# Shaping a minibinder for a bacterial tail assembly chaperone

The target is a tail assembly chaperone from a bacterium, possibly just one domain of the protein.

Target sequence: MATKKPVVTNEFDPTTGELVPVATESESISFFDDDEGDGLYSFTITLEGKPVRARELSKAELNEYNRREMLVADAIQSVATLEGEEGVKALESLPILQAEAHDYALEHAISGWGLTRPDGGLVPCTPEAKKKLRPTKKAELVTRIVQRSQLGRGLGDFLGES

The starting binder has 70 residues: QFPLFEPIILSDGRYAMVILDFDADGRPRATVSVEDPDAVDDDELRAIRKALRLFEKLAAKLEALERRQQ

Predicted structure:
């Protein structure tokens, strides 16, 4: 069922980062094959009580994200055989590779937010601010974005079988 | 640059997060964060355990490599 009835929600103004009340549909749902255009559905993630405006990744964007995540998975599988300085470098590279996958997804999917510093000051949603998000918060956002963008449980498959 | 994450999507739309990071003493540790662990079914637990065992191997390797630098 499409979410058609008006819902008064607080949405952020992407220029100011402030929440404003709006009467909008929270998102639209496509039920038929001929309803699919290049439209990407937008949605709001609540992160520690603050809104983050996101959209689904396109098929191409999701494929690229998945390729980057598979590089991390492949690197994890190969690192067990490395020793010495080579092993240290390989292990230290893993979070860097993962951050590249996370940053890709966030750059494409996040359009705005109401995030604040601890003192309550608003933080504009810029590419630089996205990269400075704590890694735990990046992982949570990416998980929600990818889950919404996928049809099913694809993350388990990239861990592989031993 | 750490931590490293492995999310496991749960059937109810939640997720478990397997995490590799350093503890307060600077030792590498693999941990799991999950909401309501009692609601995790056996297949999901198996996936979590698989990811956790992999990260535990990475933690052991990090510790071994650090010892060789003493």
């Amino acid at each position: 069922m499409a979410t058609k009835k008006p819902v008064v929600t607080n949405e952020f103004d992407p220029t100011t980062g402030e929440l404003v009340p709006v009467a909008t549909e929270s998102e639209s749902i496509s039920f038929f094959d001929d309803d699919e255009g290049d439209g990407l559905y937008s949605f709001t993630i609540t992160l520690e009580g603050k809104p983050v405006r996101a959209r689904e990744l396109s098929k191409a964007e999701l494929n690229e994200y998945n390729r980057r995540e598979m590089l991390v998975a492949d690197a994890i599988q190969s690192v067990a055989t490395l020793e010495g300085e080579e092993g240290v470098k390989a292990l230290e590279s893993l979070p860097i590779l993962q951050a590249e996958a996370h940053d890709y997804a966030l750059e494409h999917a996040i359009s705005g937010w109401g995030l604040t510093r601890p003192d309550g000051g608003l933080v504009p949603c810029t590419p630089e601010a996205k990269k400075k998000l704590r890694p735990t918060k990046k992982a949570e956002l990416v998980t929600r974005i990818v889950q919404r963008s996928q049809l099913g449980r694809g993350l388990g498959d990239f861990l592989g079988e031993s | 640059q750490f931590p490293l994450f492995e999310p496991i999507i749960l059937s109810d739309g939640r997720y478990a997060m397997v995490i590799l990071d350093f503890d307060a003493d600077g030792r590498p540790r693999a941990t799991v964060s999950v909401e309501d662990p009692d609601a995790v079914d056996d297949d999901e637990l198996r996936a979590i355990r698989k990811a956790l065992r992999l990260f535990e191997k990475l933690a052991a390797k990090l510790e071994a490599l650090e010892r060789r630098q003493q």

The site is mostly helical. One side holds the target's nonpolar I76, V79, L91 and L94, and the other runs from P135 to Q147. The binder's helix lies against the first, while its first two strands reach from around the target's Q98 across the second.

All structures and outcomes here come from computer modelling, so they are plausible but untested by experiment. Each step makes swaps in the baseline, the best design so far.

## 1. Position 6

What follows from swapping E to N at position 6, a first-strand residue with no stable target contact?

Prediction: The design ranks higher and becomes the baseline. N6 has no stable contact either, and the binder's L65 loses touch with the target's G84. Shedding a negative charge may help, but the contacts do not explain the gain.

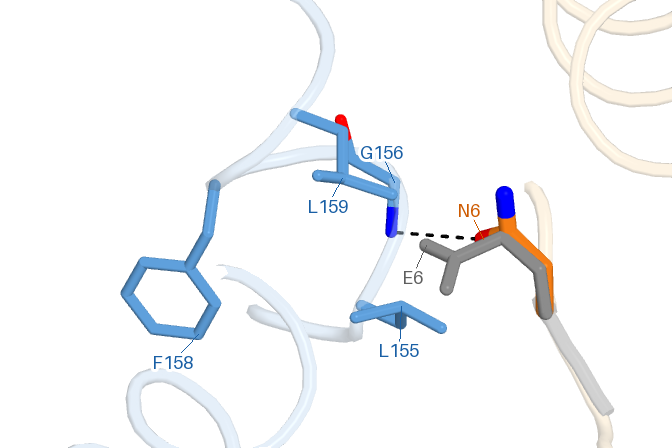
E to N at position 6 near the target's L155, G156, F158 and L159, with the old side chain gray, the new one orange and target residues blue. Dashes in these pictures mark polar contacts in a single prediction; the description keeps to bonds found in a majority of the models.

## 2. Positions 2 and 3

In the binder's opening loop, F2 rests on the target's P95 and P3 on its P135. How do F to Y at position 2 and P to S at position 3 fare?

Prediction: The pair ranks higher, and both swaps are kept. Y2 still covers P95 and now also presses against the target's L91 and hydrogen-bonds to its backbone. S3 only grazes the target. Tyrosine's hydroxyl plausibly anchors the ring, though neither swap is tested alone.

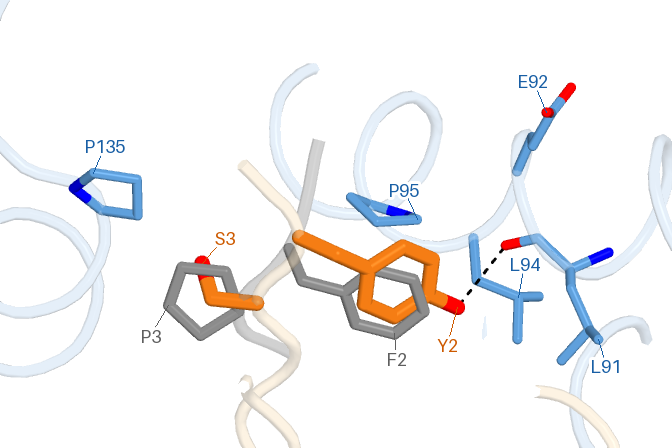
F to Y at position 2 and P to S at position 3, with the target's L91, P95 and P135.

## 3. Positions 9 and 69

The binder's I9, in the first strand, touches the target's Q147, while Q69, at the helix's end, has no lasting partner. What comes of I to Y at position 9 with Q to R at position 69?

Prediction: This version ranks higher and is the new baseline. Y9 spans the target's T143 and Q147, and R69 forms a salt bridge with its E92. Broader packing, the charge pair or both may outweigh the contacts that the binder's K61 gives up.

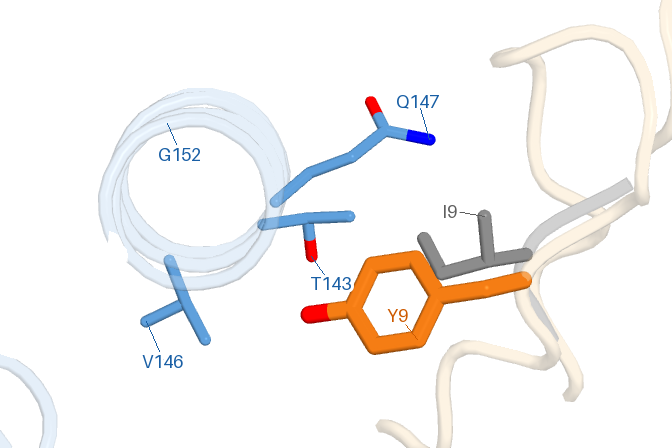
I to Y at position 9, with the target's T143, V146, Q147 and G152.

## 4. Positions 5 and 65

The binder's F5 lies across the target's P135, T136 and A139, and its backbone hydrogen-bonds to Q98. On the helix, L65 meets the target's V88. What about F to A at position 5 with L to V at position 65?

Prediction: The result ranks lower, so the baseline stands. A5 keeps the backbone bond but packs only against T136, and V65 still reaches V88. Both side chains shrink, so either could cost buried nonpolar surface.

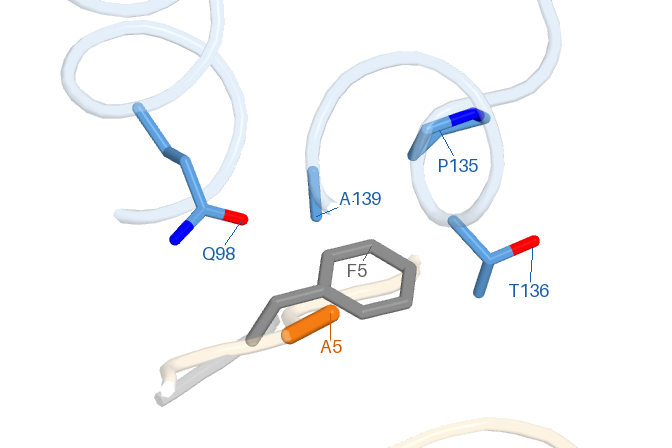
F to A at position 5, with the target's Q98, P135, T136 and A139.

## 5. Positions 5 and 66

What if F to A at position 5, the site covering the target's P135, T136 and A139, comes with E to L at position 66, a helix residue with no regular target contact?

Prediction: The ranking is about level, and the baseline stays. A5 again keeps T136 and the Q98 bond, and L66 finds no partner. The binder's S3 picks up the target's P135, and N6 hydrogen-bonds to its E69 and Q98, perhaps compensating. This casts suspicion on V65 in step 4, unless L66 helps in some unseen way.

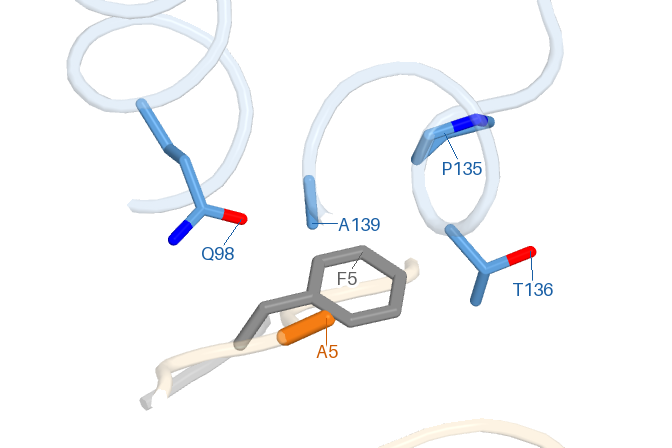
F to A at position 5, beside the target's Q98, P135, T136 and A139.

## 6. Positions 4 and 5

The binder's L4 nestles against the target's L94 and Q98, next to F5 on the P135 patch. How does the first strand take L to H at position 4 and F to L at position 5?

Prediction: The design ranks far lower and is dropped. The model cannot place the binder reliably, so there are no new contacts to read. A polar histidine may suit the surface around L94 poorly, but L5 could share the blame.

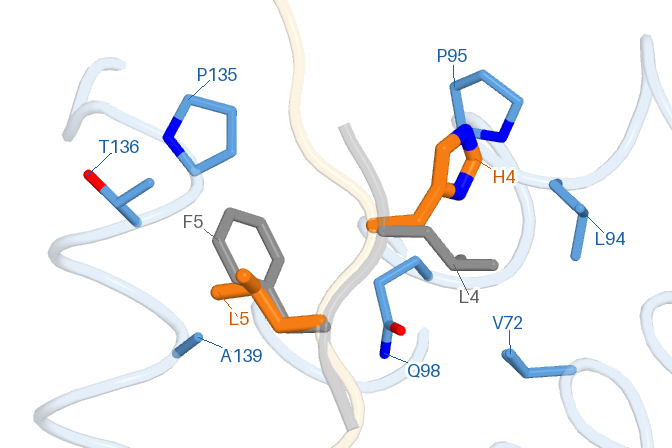
L to H at position 4 and F to L at position 5, with the target's L94, Q98, P135 and A139.

## 7. Positions 5 and 9

The binder's F5 covers the target's P135, T136 and A139, and Y9 covers T143 and Q147. Where do F to V at position 5 and Y to F at position 9 lead?

Prediction: They rank far lower, and neither is kept. V5 loses P135, F9 extends to the target's G152 and R153, and the binder's P7 leaves T143. The strand may be sitting differently. Since alanine can be tolerated at position 5, lost bulk alone seems insufficient. Valine's branching or the missing hydroxyl at position 9 may matter.

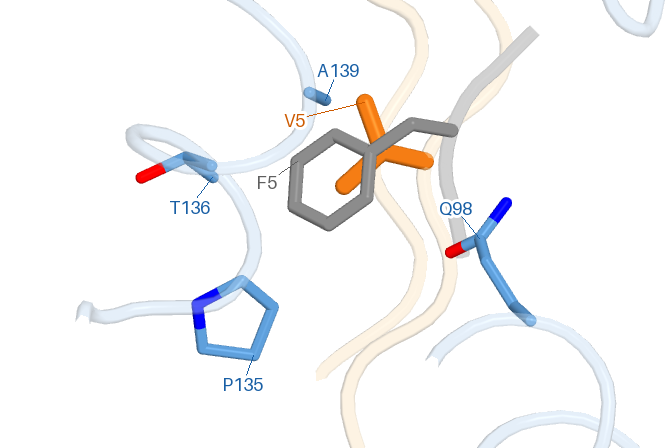
F to V at position 5, with the target's Q98, P135, T136 and A139.

## 8. Position 64

The binder's A64 sits on the helix without a consistent target contact. What does A to R at position 64 do?

Prediction: The ranking hardly moves, leaving the baseline in place. R64 forms a salt bridge with the target's E83, and the binder's K61 gains hydrogen bonds to the target backbone, while L58 loses V79. A charge pair on a loop may add little because water competes for both partners.

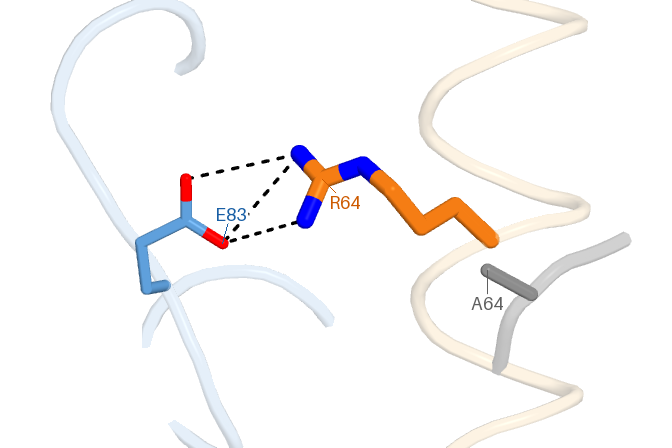
A to R at position 64, with the target's E83.

## 9. Positions 4 and 62

The binder's L4 contacts the target's L94 and Q98, and L62, on the helix, contacts L91. What happens with L to H at position 4 and L to F at position 62?

Prediction: This pair ranks far lower and is set aside, with no dependable placement on the target. Histidine at position 4 is shared with step 6, making it the likelier cause, although the larger F62 might also crowd the interface.

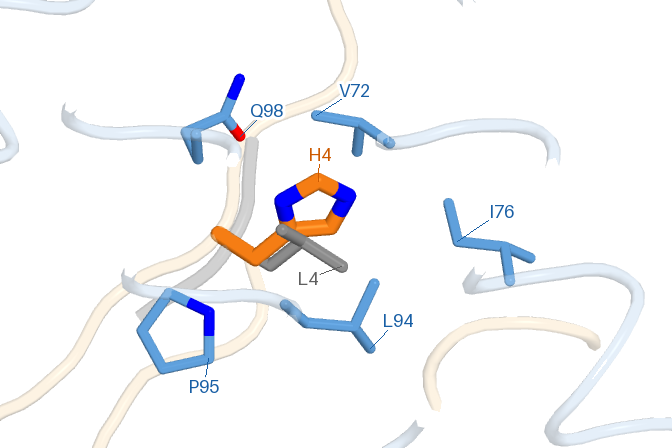
L to H at position 4, with the target's V72, I76, L94, P95 and Q98.

## 10. Positions 15 and 61

In the binder's second strand, Y15 lies against the target's T143 and R144, and on the helix K61 leans on V79. How do Y to R at position 15 and K to H at position 61 compare?

Prediction: Far lower is where they rank, so the baseline holds. R15 touches T143 and Q147 but brings its positive charge close to R144, and H61 merely brushes the target. Repulsion and looser packing are both plausible causes.

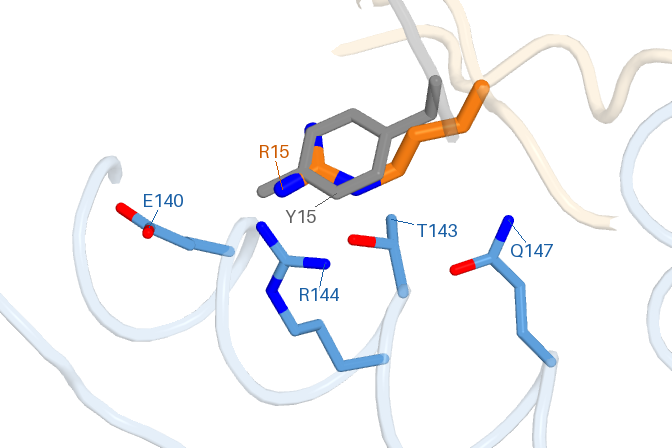
Y to R at position 15, with the target's E140, T143, R144 and Q147.

## 11. Positions 7 and 58

The binder's P7, in the first strand, meets the target's T143, and L58, on the helix, meets I76 and V79. What results from P to A at position 7 and L to I at position 58?

Prediction: The design ranks about the same and is not adopted. A7 still touches T143, and I58 keeps I76 while trading V79 for L94. Similar nonpolar side chains seem able to do these jobs.

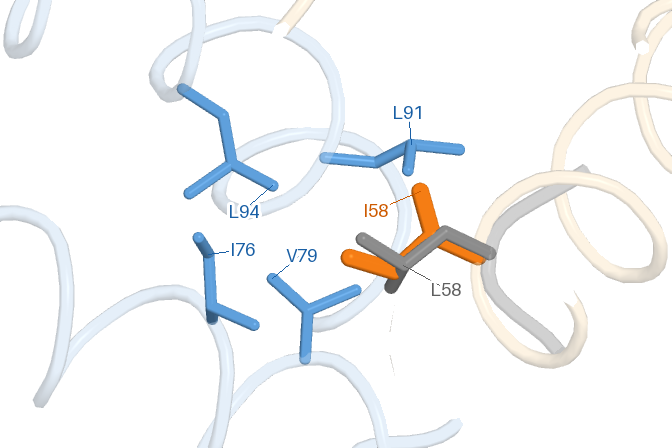
L to I at position 58, with the target's I76, V79, L91 and L94.

## 12. Position 50

The binder's K50 is a helix residue with no persistent target contact. What is the effect of K to A at position 50?

Prediction: The ranking is essentially unchanged, as is the baseline. A50 also stays clear of the target, which probably explains the indifference, despite small packing gains farther along the helix.

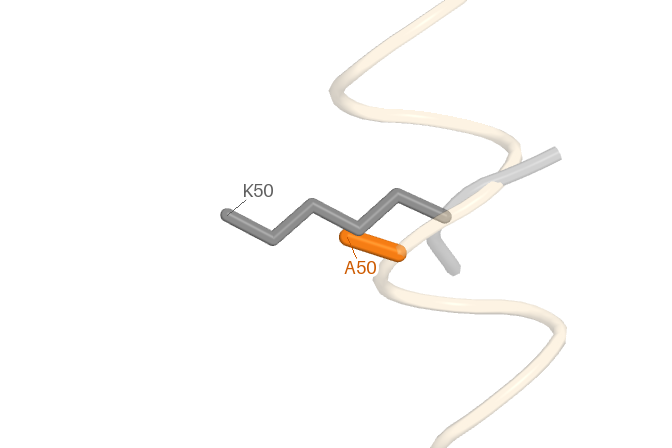
K to A at position 50, with no target residue near enough to draw.

## 13. Positions 5 and 58

The binder's F5 sits over the target's P135, T136 and A139, and L58 over I76 and V79. What do F to E at position 5 and L to V at position 58 bring?

Prediction: Together they rank lower and are discarded. E5 retains phenylalanine's contacts but puts a charge on a largely nonpolar patch. The shorter V58 loses I76 and gains L94. Either could be costly, and new polar contacts from the binder's K61 do not make up the difference.

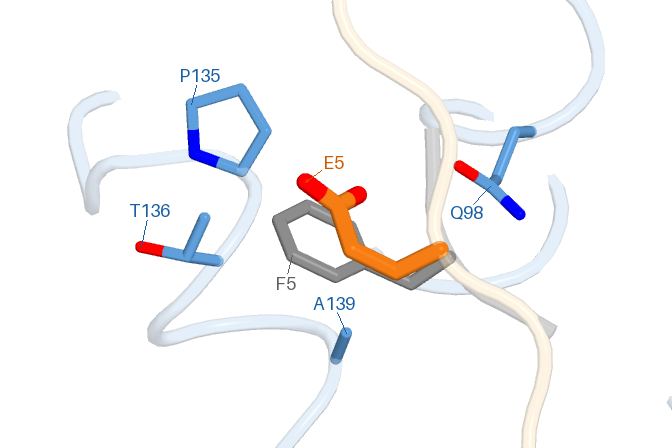
F to E at position 5, with the old binder laid onto the new pose and the target's Q98, P135, T136 and A139.

## 14. Positions 27 and 38

Neither the binder's R27, in the third strand, nor D38, in a loop, keeps contact with the target. What about R to K at position 27 and D to E at position 38?

Prediction: The design ranks roughly level with the baseline, which is retained. Both swaps preserve charge and stay off the interface, so little effect is expected.

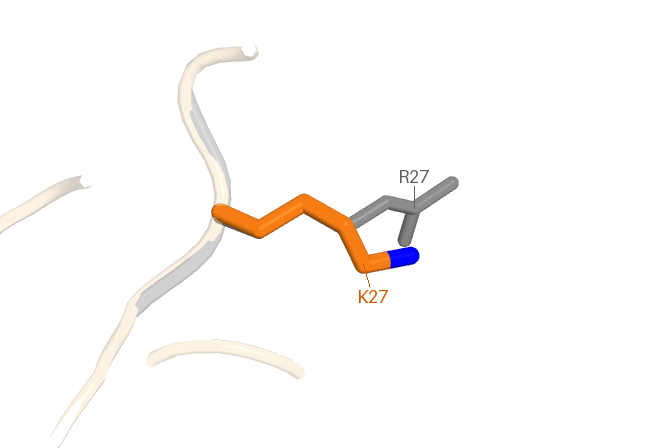
R to K at position 27, with no target residue within drawing range.

## 15. Positions 4 and 5

The binder's L4 and F5 together bridge the target's L94, Q98 and P135 patch. How does L to T at position 4 fare with F to L at position 5?

Prediction: It ranks far lower and is not kept, and the binder's placement is uncertain. Every polar replacement at position 4 gives this result, suggesting a need for nonpolar packing, though each comes with a second swap.

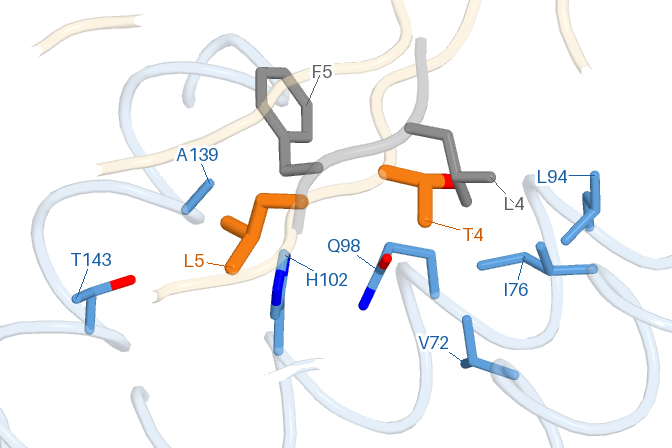
L to T at position 4 and F to L at position 5, with the target's I76, L94, Q98 and A139.

## 16. Position 4

What happens with L to F at position 4 alone, where the binder's leucine touches the target's L94 and Q98?

Prediction: The swap ranks lower, and leucine stays. F4 keeps those contacts and adds the target's V72, I76 and L155, but the binder's L58 loses I76. The ring may be displacing the helix, so touching more need not mean fitting better.

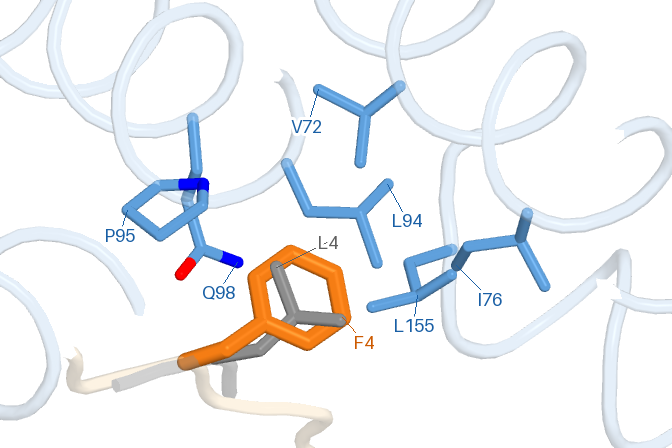
L to F at position 4, with the target's V72, I76, L94, Q98 and L155.

## What does this target want from a binder?

The best design is the baseline from step 3, carrying Y2, S3, N6, Y9 and R69. It ranks far higher than the start, and its predicted interface is confident.

Final sequence: QYSLFNPIYLSDGRYAMVILDFDADGRPRATVSVEDPDAVDDDELRAIRKALRLFEKLAAKLEALERRRQ

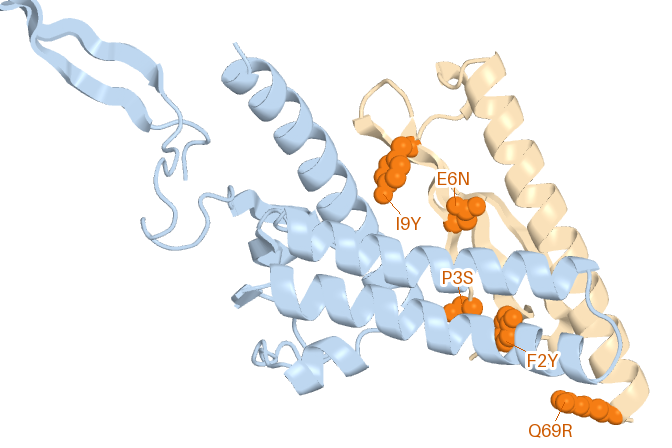
The whole final complex, with the target pale blue, the binder pale orange and side chains that differ from the start as orange spheres.

The predictions favor a medium-sized nonpolar side chain at binder position 4, against the target's L94 and Q98, with leucine the best tried. Position 5 supplies a backbone hydrogen bond to Q98. Phenylalanine suits it, though alanine passes in one pairing. Tyrosines are favored at position 2 by the target's L91 and P95, at position 9 by T143 and Q147, and at position 15 by T143 and R144.

On the binder's helix, the favored design lays leucines 54, 58, 62 and 65 over the target's I76, V79, L91 and V88, with K61 on V79 and R69 paired with E92. Isoleucine appears acceptable at position 58.

The predictions argue against a bulky ring at position 4. Less firmly, because the swaps come in pairs, they disfavor polar residues there, glutamate at position 5, positive charge beside the target's R144, and trimming the helix's contact leucines to valine. An extra salt bridge to the target's E83 brings no predicted gain.